The target is Prefoldin subunit 1 from Brettanomyces.

Target sequence: MNNQLQSQKSDLQNANVVLSDLTIRNQLIDVSLKELQNSTNEVVWESCGKAFMKVGSKQYTTKLESEKKDNSNLINDVNKKKNYLETSINNTVDNMNKVLDRIEQAHQASA

Starting minibinder: SEEALKEAVEEVILEIFEKVDDLADELKRSRDGDERLEIKFKLQEAQATMEVIQENYGDQFDLSDYVDEFEDKVRKAKRLLN

A model of the two together, with the target as the first chain:
């Protein structure tokens, strides 16, 4: 049981959850943008909690495009951190094993 | 001999101390977020290594002073990350 290694693995799982969520959110935004592109309505209904609000079609399109850009930037940042974390986990395991082997070899050599 | 084993354990611990001190010095000089993130993960690697040493040899040798000094070094290094 190694607390740091378990913490690193938990962080990796959390990163995967965040990536999945952001990817799904962008997929939903893409569907909405396609429907706005196919529609001639100047106004649409935006969800506001349990209700809908009437908003301009262009205003809503701009809002969705901005959200997608923000999500994509977050996806890139989380992917970069995930790659560092995966490398760190591998290095942690390798180093732990090498250190234990080195100690045992030094002990056996002095026997 | 048990003396040789203890000396090998202590040598590794002192190398880990030097690594944490080096990482802290790197953090004092670093301004790049990616570089600082890599240093954070190297610090976690050092922590994991110290834990496994304590788990494997802590019952056989009293390592409490080493663990206390290590935790102080790690605490100081983590403050530089903030």
């Amino acid at each position: 049981m190694n607390n740091q290694l378990q913490s690193q693995k938990s962080d990796l799982q959390n990163a995967n959850v965040v990536l999945s969520d952001l990817t799904i959110r962008n997929q939903l935004i893409d569907v909405s943008l396609k429907e706005l592109q196919n529609s001639t309505n100047e106004v649409v209904w935006e969800s506001c909690g349990k209700a809908f609000m009437k908003v301009g079609s262009k205003q809503y399109t701009t809002k969705l495009e901005s959200e997608k850009k923000d999500n994509s930037n977050l996806i890139n940042d989380v992917n970069k951190k995930k790659n560092y974390l995966e490398t760190s986990i591998n290095n942690t395991v390798d180093n732990m094993n090498k250190v234990l082997d080195r100690i045992e070899q030094a002990h056996q050599a002095s026997a | 001999s048990e003396e040789a084993l203890k000396e090998a354990v202590e040598e590794v611990i002192l190398e880990i101390f030097e690594k944490v001190d080096d990482l802290a010095d790197e953090l004092k000089r670093s301004r790049d977020g990616d570089e600082r993130l890599e240093i954070k993960f190297k610090l976690q690697e050092a922590q994991a290594t110290m834990e496994v040493i304590q788990e494997n040899y802590g019952d056989q040798f009293d390592l409490s002073d080493y663990v206390d000094e290590f935790e102080d070094k790690v605490r100081k290094a983590k403050r530089l990350l903030n």

All structures and binding effects here were computed from modelled interfaces, and none was measured.

## Step 1: E45N and Y57M

Our model suggested that E45N and Y57M together hindered recognition of the target. On the binder's second helix, N45 still lay against target T92 and N95 and added hydrogen bonds to N95 and the N91 backbone. M57 kept the tyrosine's contact with target I103. However, A8 and V9 on the binder's first helix let go of I103, which may have outweighed the new bonds. The starting design remained the running best.

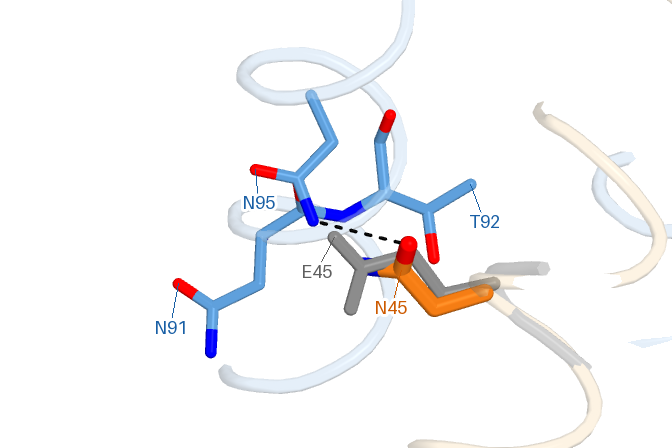
E45N beside target N91, T92 and N95, with the old side chain in gray, the new one in orange and target residues in blue. Only one of the repeated predictions is pictured each time, with dashes for its possible hydrogen bonds; the description keeps to bonds found in a majority of the models.

## Step 2: L37I and Y57L

The predicted affinity with L37I and Y57L trailed that of the running best by a wide margin. Both new side chains kept their target partners: K81 and Y84 for I37, and I103 for L57. Yet binder A8 and V9 again lost I103. Since both steps removed Y57, its ring may help seat the first helix, though neither tested it alone.

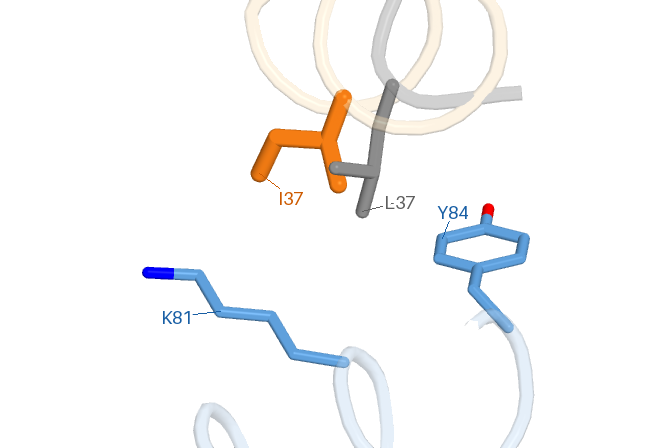
L37I with target K81 and Y84.

## Step 3: S1P and A4L

Given S1P and A4L, modelled binding dropped. At the binder's N-terminus, L4 reached target S110, which the alanine had only grazed. P1 lost the serine's backbone hydrogen bond to target H107 and made only glancing contact. A greasy side chain against a small polar one was perhaps poor compensation.

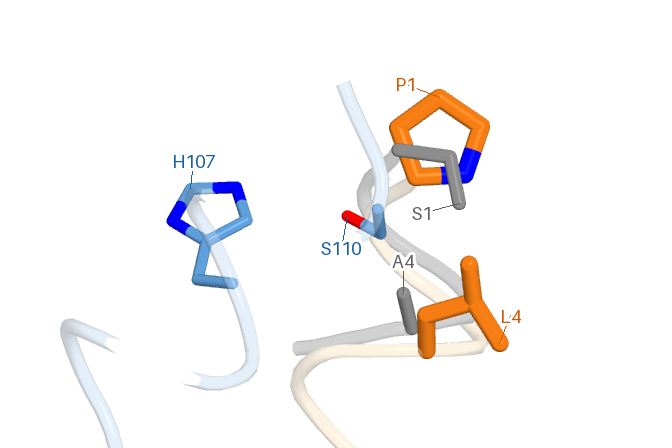
S1P and A4L near target H107 and S110.

## Step 4: V9L and E15Q

The binder with V9L and E15Q was predicted to be a much weaker hit than the running best. In the first helix, V9 had rested on target I103, and E15 had formed a salt bridge with target R102. Leucine is bulkier and glutamine uncharged, so either could have hurt, but the model could not place this binder reliably enough to show how.

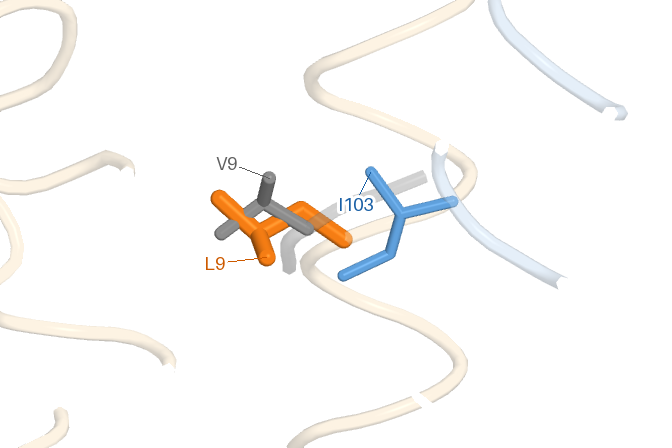
V9L next to target I103.

## Step 5: V52L and N56R

In the model, V52L and N56R made the binder stickier toward the target. Like the valine before it, L52 sat against target M96 and L100, and its extra carbon plausibly filled this hydrophobic patch better. R56 only brushed L100, where the asparagine had packed, while binder E51 gained a hydrogen bond to target N3. Both mutations were carried forward in the new running best.

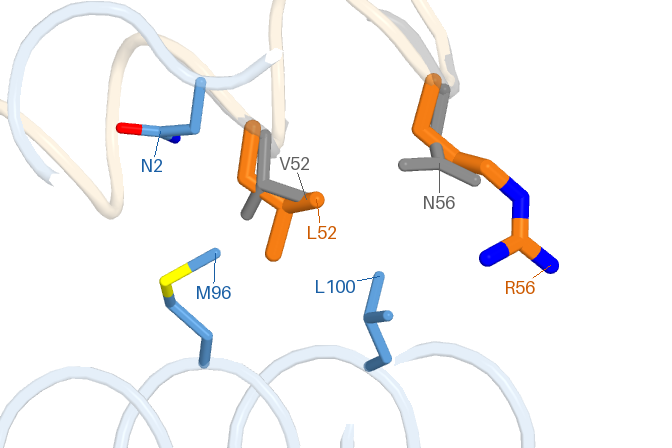
V52L and N56R with target N2, M96 and L100.

## Step 6: E38K and T49I

Our model suggested that E38K and T49I enhanced recognition. T49 had hydrogen-bonded to target N95 and touched V99. Isoleucine gave up that bond but spread across N95, M96 and V99, extending the nonpolar contact beside binder L52, and binder E45 now bonded to N95.

Earlier in the second helix, K38 lay against target Y84, which the glutamate had scarcely reached, and binder D34 joined it there. Either mutation could have helped, and both entered the running best.

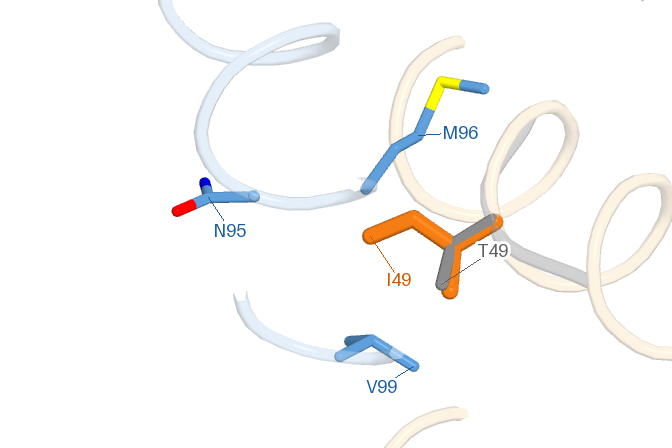
T49I against target N95, M96 and V99.

## Step 7: A48H and E51N

The computed affinity with A48H and E51N fell far short of the running best. Binder A48 had made a backbone hydrogen bond to target N2, while E51 bonded to N3 and to the backbone of N3 and Q4. H48 instead contacted target Q4, L5 and T92 and bonded to Q8, but the shorter, neutral N51 hardly reached Q4. The new contacts apparently could not replace the hold on the target's N-terminus.

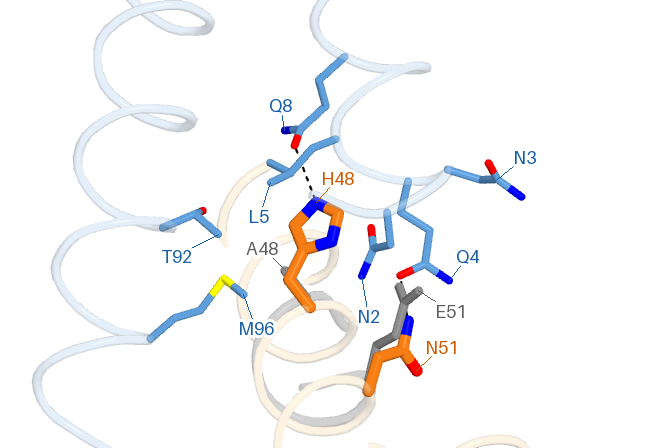
A48H and E51N among target N2, N3, Q4, L5, Q8, T92 and M96.

## Step 8: A48R and R56Y

With A48R and R56Y, predicted binding dropped sharply. Binder A48 had sat against target N2, and R56 by this point rested on target L100. No dependable arrangement emerged for the mutant, so crowding by the large arginine at 48 is only a guess.

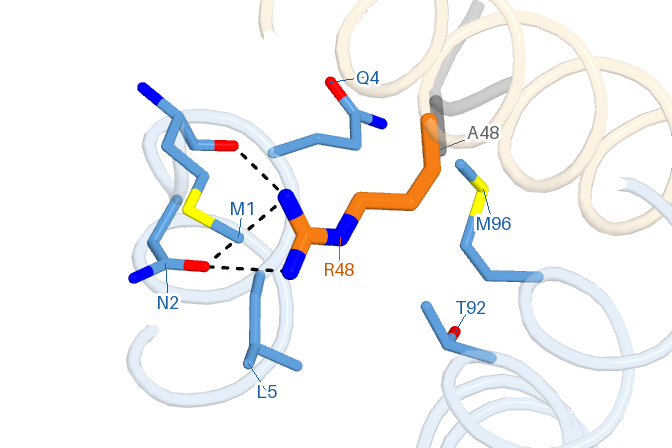
A48R with target M1, N2, Q4, L5, T92 and M96.

## Step 9: L14E and F17L

The binder with L14E and F17L came out of the model as a comparable hit to the running best. Neither first-helix position touched the target consistently, before or after, which probably explains why even a new charge mattered little. The running best was unchanged.

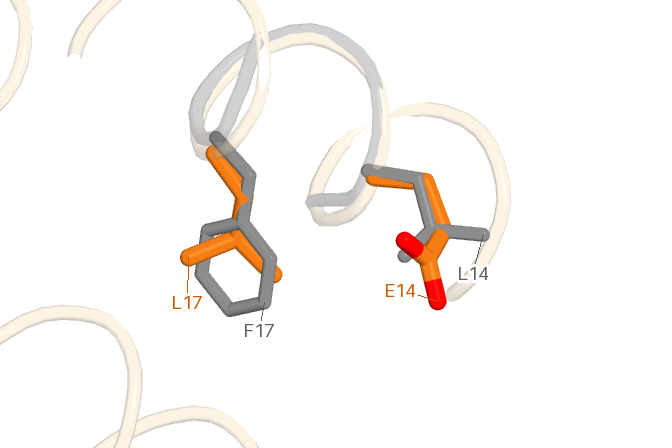
L14E and F17L, with no target residue close enough to draw.

## Step 10: F17L and R79K

F17L and R79K left the binder no more or less sticky in the prediction. Position 79, on the third helix, lacked a lasting target contact just as 17 did. Binder S1 moved its backbone hydrogen bond from target S110 to H107 with no evident consequence, and neither mutation was kept.

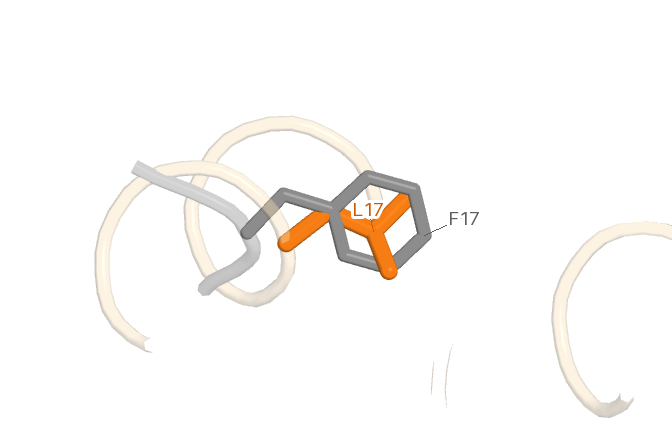
F17L, with no target residue near enough to show.

## Step 11: E45R and R56T

Our model suggested that E45R and R56T had little effect on recognition. R45 kept contact with target T92 and N95, reached N91, and hydrogen-bonded to T92 instead of N95. T56 still met target L100, although binder I49 slipped off N95 and M96. This uncharged, polar stretch of the target seemed to accept either charge at 45. The running best stayed in place.

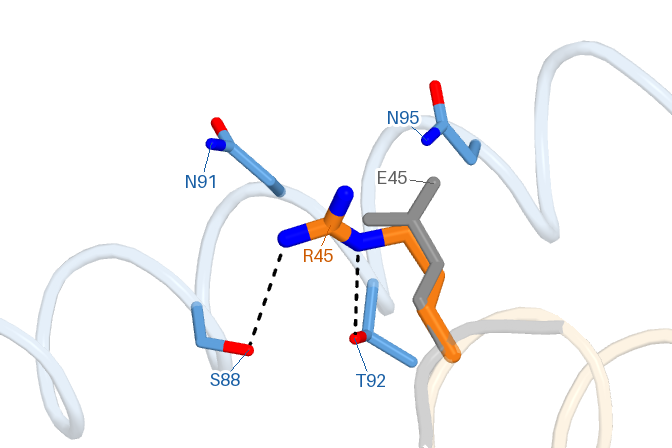
E45R with target S88, N91, T92 and N95.

## Step 12: A4T and Q47L

The expected affinity with A4T and Q47L roughly equalled that of the running best. T4 hydrogen-bonded to target S110, which the alanine had only skimmed, and L47 leaned on target Q4 as the glutamine had. An extra bond at the interface's edge may be worth little, since water competes for it. Neither mutation was carried forward.

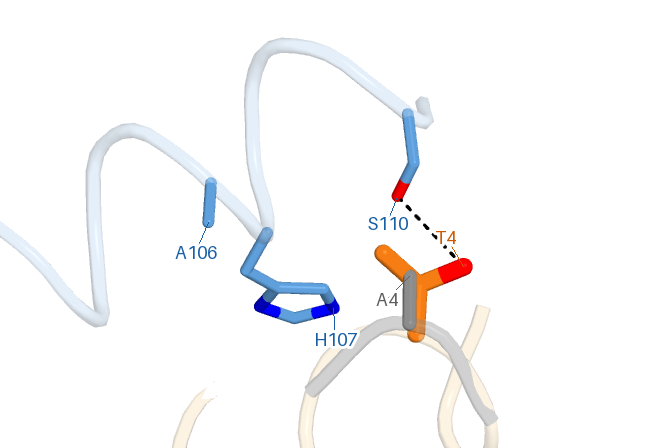
A4T near target A106, H107 and S110.

## Step 13: E45I and E51I

Given E45I and E51I, modelled binding fell steeply. The glutamates had hydrogen-bonded to the target, E45 at N95 and E51 at N3 and Q4, and isoleucine's side chain can make no such bonds. That loss is a plausible cause, but the mutant's placement was too uncertain to read its contacts.

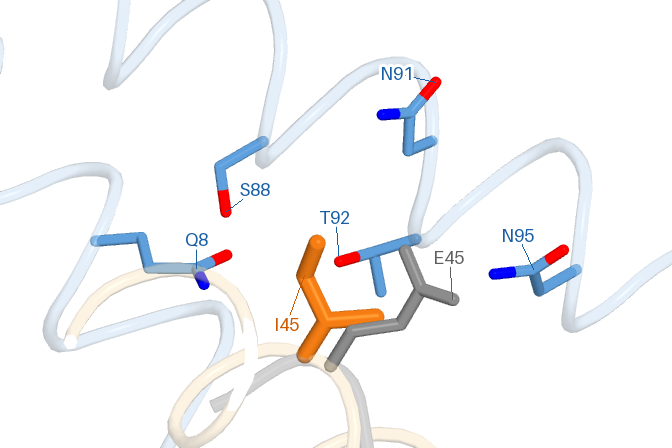
E45I with target Q8, S88, N91, T92 and N95.

## Step 14: I49N and L52W

The binder with I49N and L52W was a far weaker predicted hit than the running best. Where I49 had covered target N95, M96 and V99, asparagine made only faint contacts. W52 kept the leucine's partners, M96 and L100, and added V99, while binder D34 and Q44 lost their packing on target Y84 and Q8. A polar residue at the hydrophobic patch, an oversized ring, or both may have unsettled the second helix.

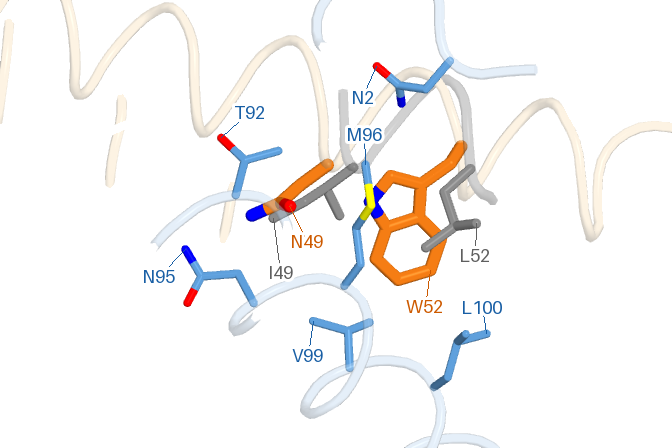
L52W and I49N with target N2, T92, N95, M96, V99 and L100.

## Step 15: E15D and R56L

In the model, E15D and R56L left the binder about as sticky as before, and they were not adopted. D15 preserved the salt bridge to target R102 despite its shorter reach, and L56 took over the contact with target L100. Along with step 11, this suggested that arginine was not essential at 56.

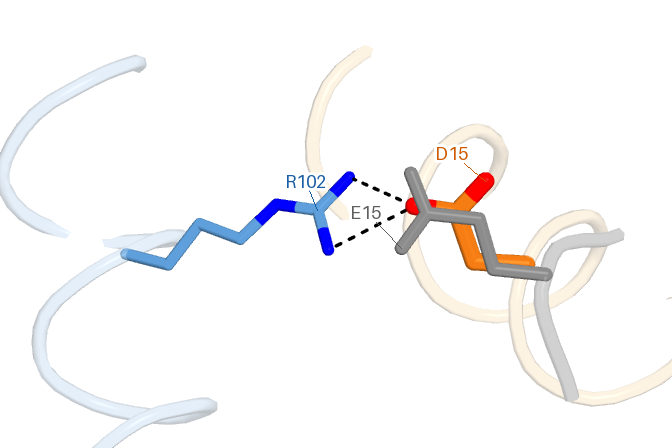
E15D beside target R102.

## Step 16: F41Y and E51R

Our model suggested that F41Y and E51R hindered recognition. Y41 kept the phenylalanine's contacts with target Y84, L85 and S88. R51 exchanged the glutamate's hydrogen bonds at target N3 and Q4 for a bond to the M1 backbone. Position 51 is the likelier cause, since arginine cannot accept hydrogen bonds from exposed NH groups at the start of a helix as a carboxylate can.

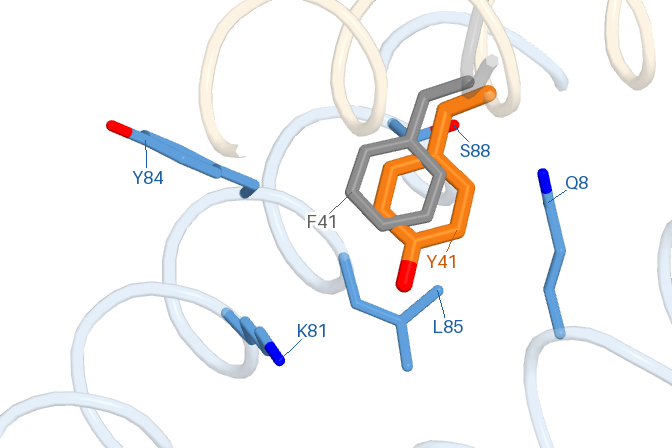
F41Y with target Q8, K81, Y84, L85 and S88.

## Step 17: E45A and E51H

The predicted affinity with E45A and E51H lagged far behind the running best. A45 retained target T92 but lost N95, and H51 merely grazed target M1 and N2. Binder I49 also came away from N95 and M96. As in step 13, losing the glutamates' hydrogen bonds was a likely cost, though the two effects could not be separated.

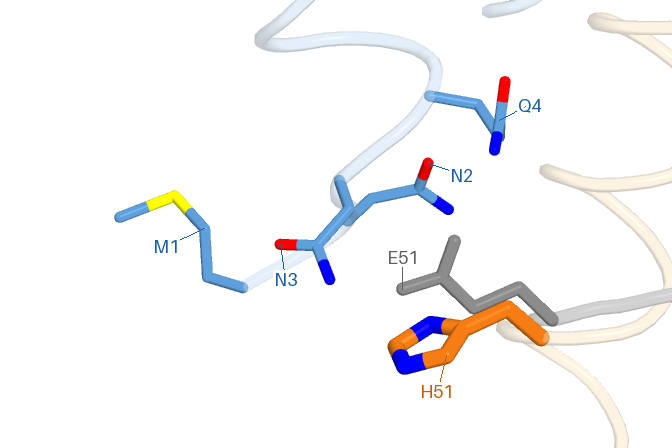
E51H near target M1, N2, N3 and Q4.

## Step 18: K38E and I49D

With K38E and I49D, computed binding dropped heavily. E38 still touched target Y84, but D49 held only V99, losing N95 and M96. Binder V12 also left V99, and D34 left Y84. Because glutamate at 38 had been present in the starting design, suspicion falls mainly on the charge placed against the hydrophobic patch.

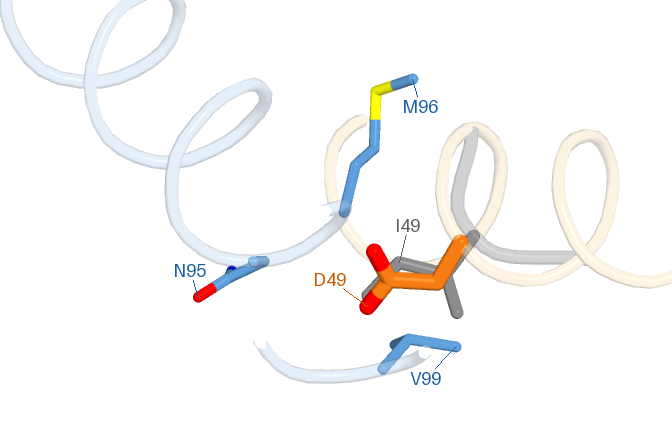
I49D with target N95, M96 and V99.

## Step 19: E45R and A48M

The binder with E45R and A48M was modelled as a much weaker hit than the running best. R45 stayed on target T92 and N95, without a hydrogen bond. M48 lost the backbone bond to target N2 and pushed in among target Q4, L5, Q8, T92 and M96, while binder Q44 lost Q8 and I49 lost N95 and M96. E45R had been tolerated in step 11, so bulk at 48 was the more probable cause.

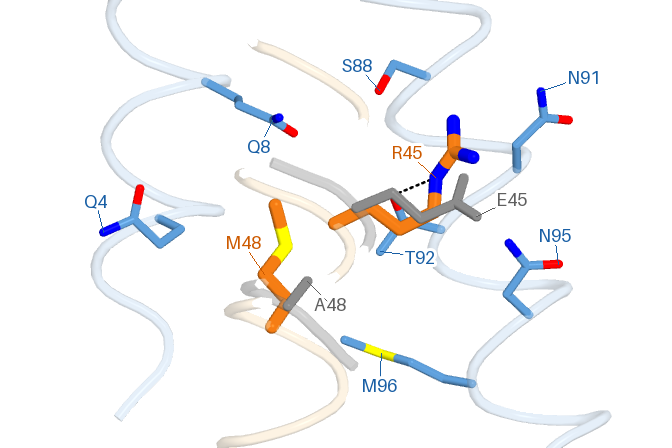
A48M and E45R with target Q4, Q8, S88, N91, T92, N95 and M96.

## What this target wants

The best design overall came from step 6 and carried E38K, T49I, V52L and N56R. It was predicted to bind far better than the start, with a confidently modelled interface.

Final sequence: SEEALKEAVEEVILEIFEKVDDLADELKRSRDGDERLKIKFKLQEAQAIMELIQERYGDQFDLSDYVDEFEDKVRKAKRLLN

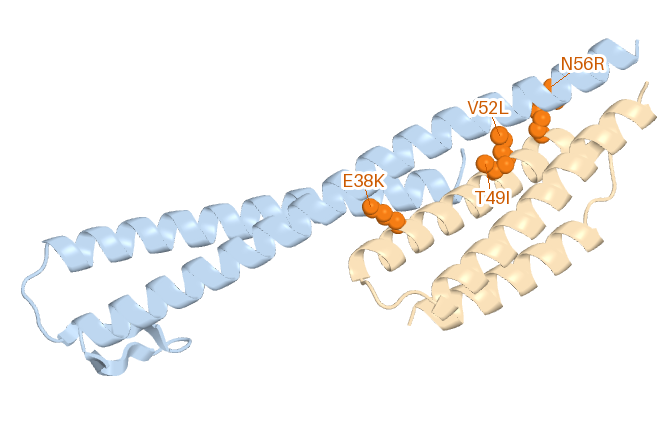
The final complex, with the target in pale blue, the binder in pale orange and side chains that differ from the start as orange spheres.

The predictions favor medium-sized hydrophobic side chains on target M96, V99, L100 and I103. Binder I49 and L52 covered this strip together with I53, Y57, A8, V9 and V12. Designs with asparagine or aspartate at 49, tryptophan at 52, or a replacement for Y57 fared worse, although each carried another mutation too.

At the target's N-terminus, the predictions favor a small alanine at binder position 48 and glutamate at 51. Every design that enlarged the first or replaced the second lost predicted binding, even when it added contacts.

Elsewhere, the favored design placed binder L37, K38 and F41 around target Y84, kept a hydrogen-bonding side chain at 45, and set acids opposite the target's positive charges: D34 against K80, and E11 and E15 against R102. Binder positions 14, 17, 47, 56 and 79 accepted some substitutions with no predicted gain.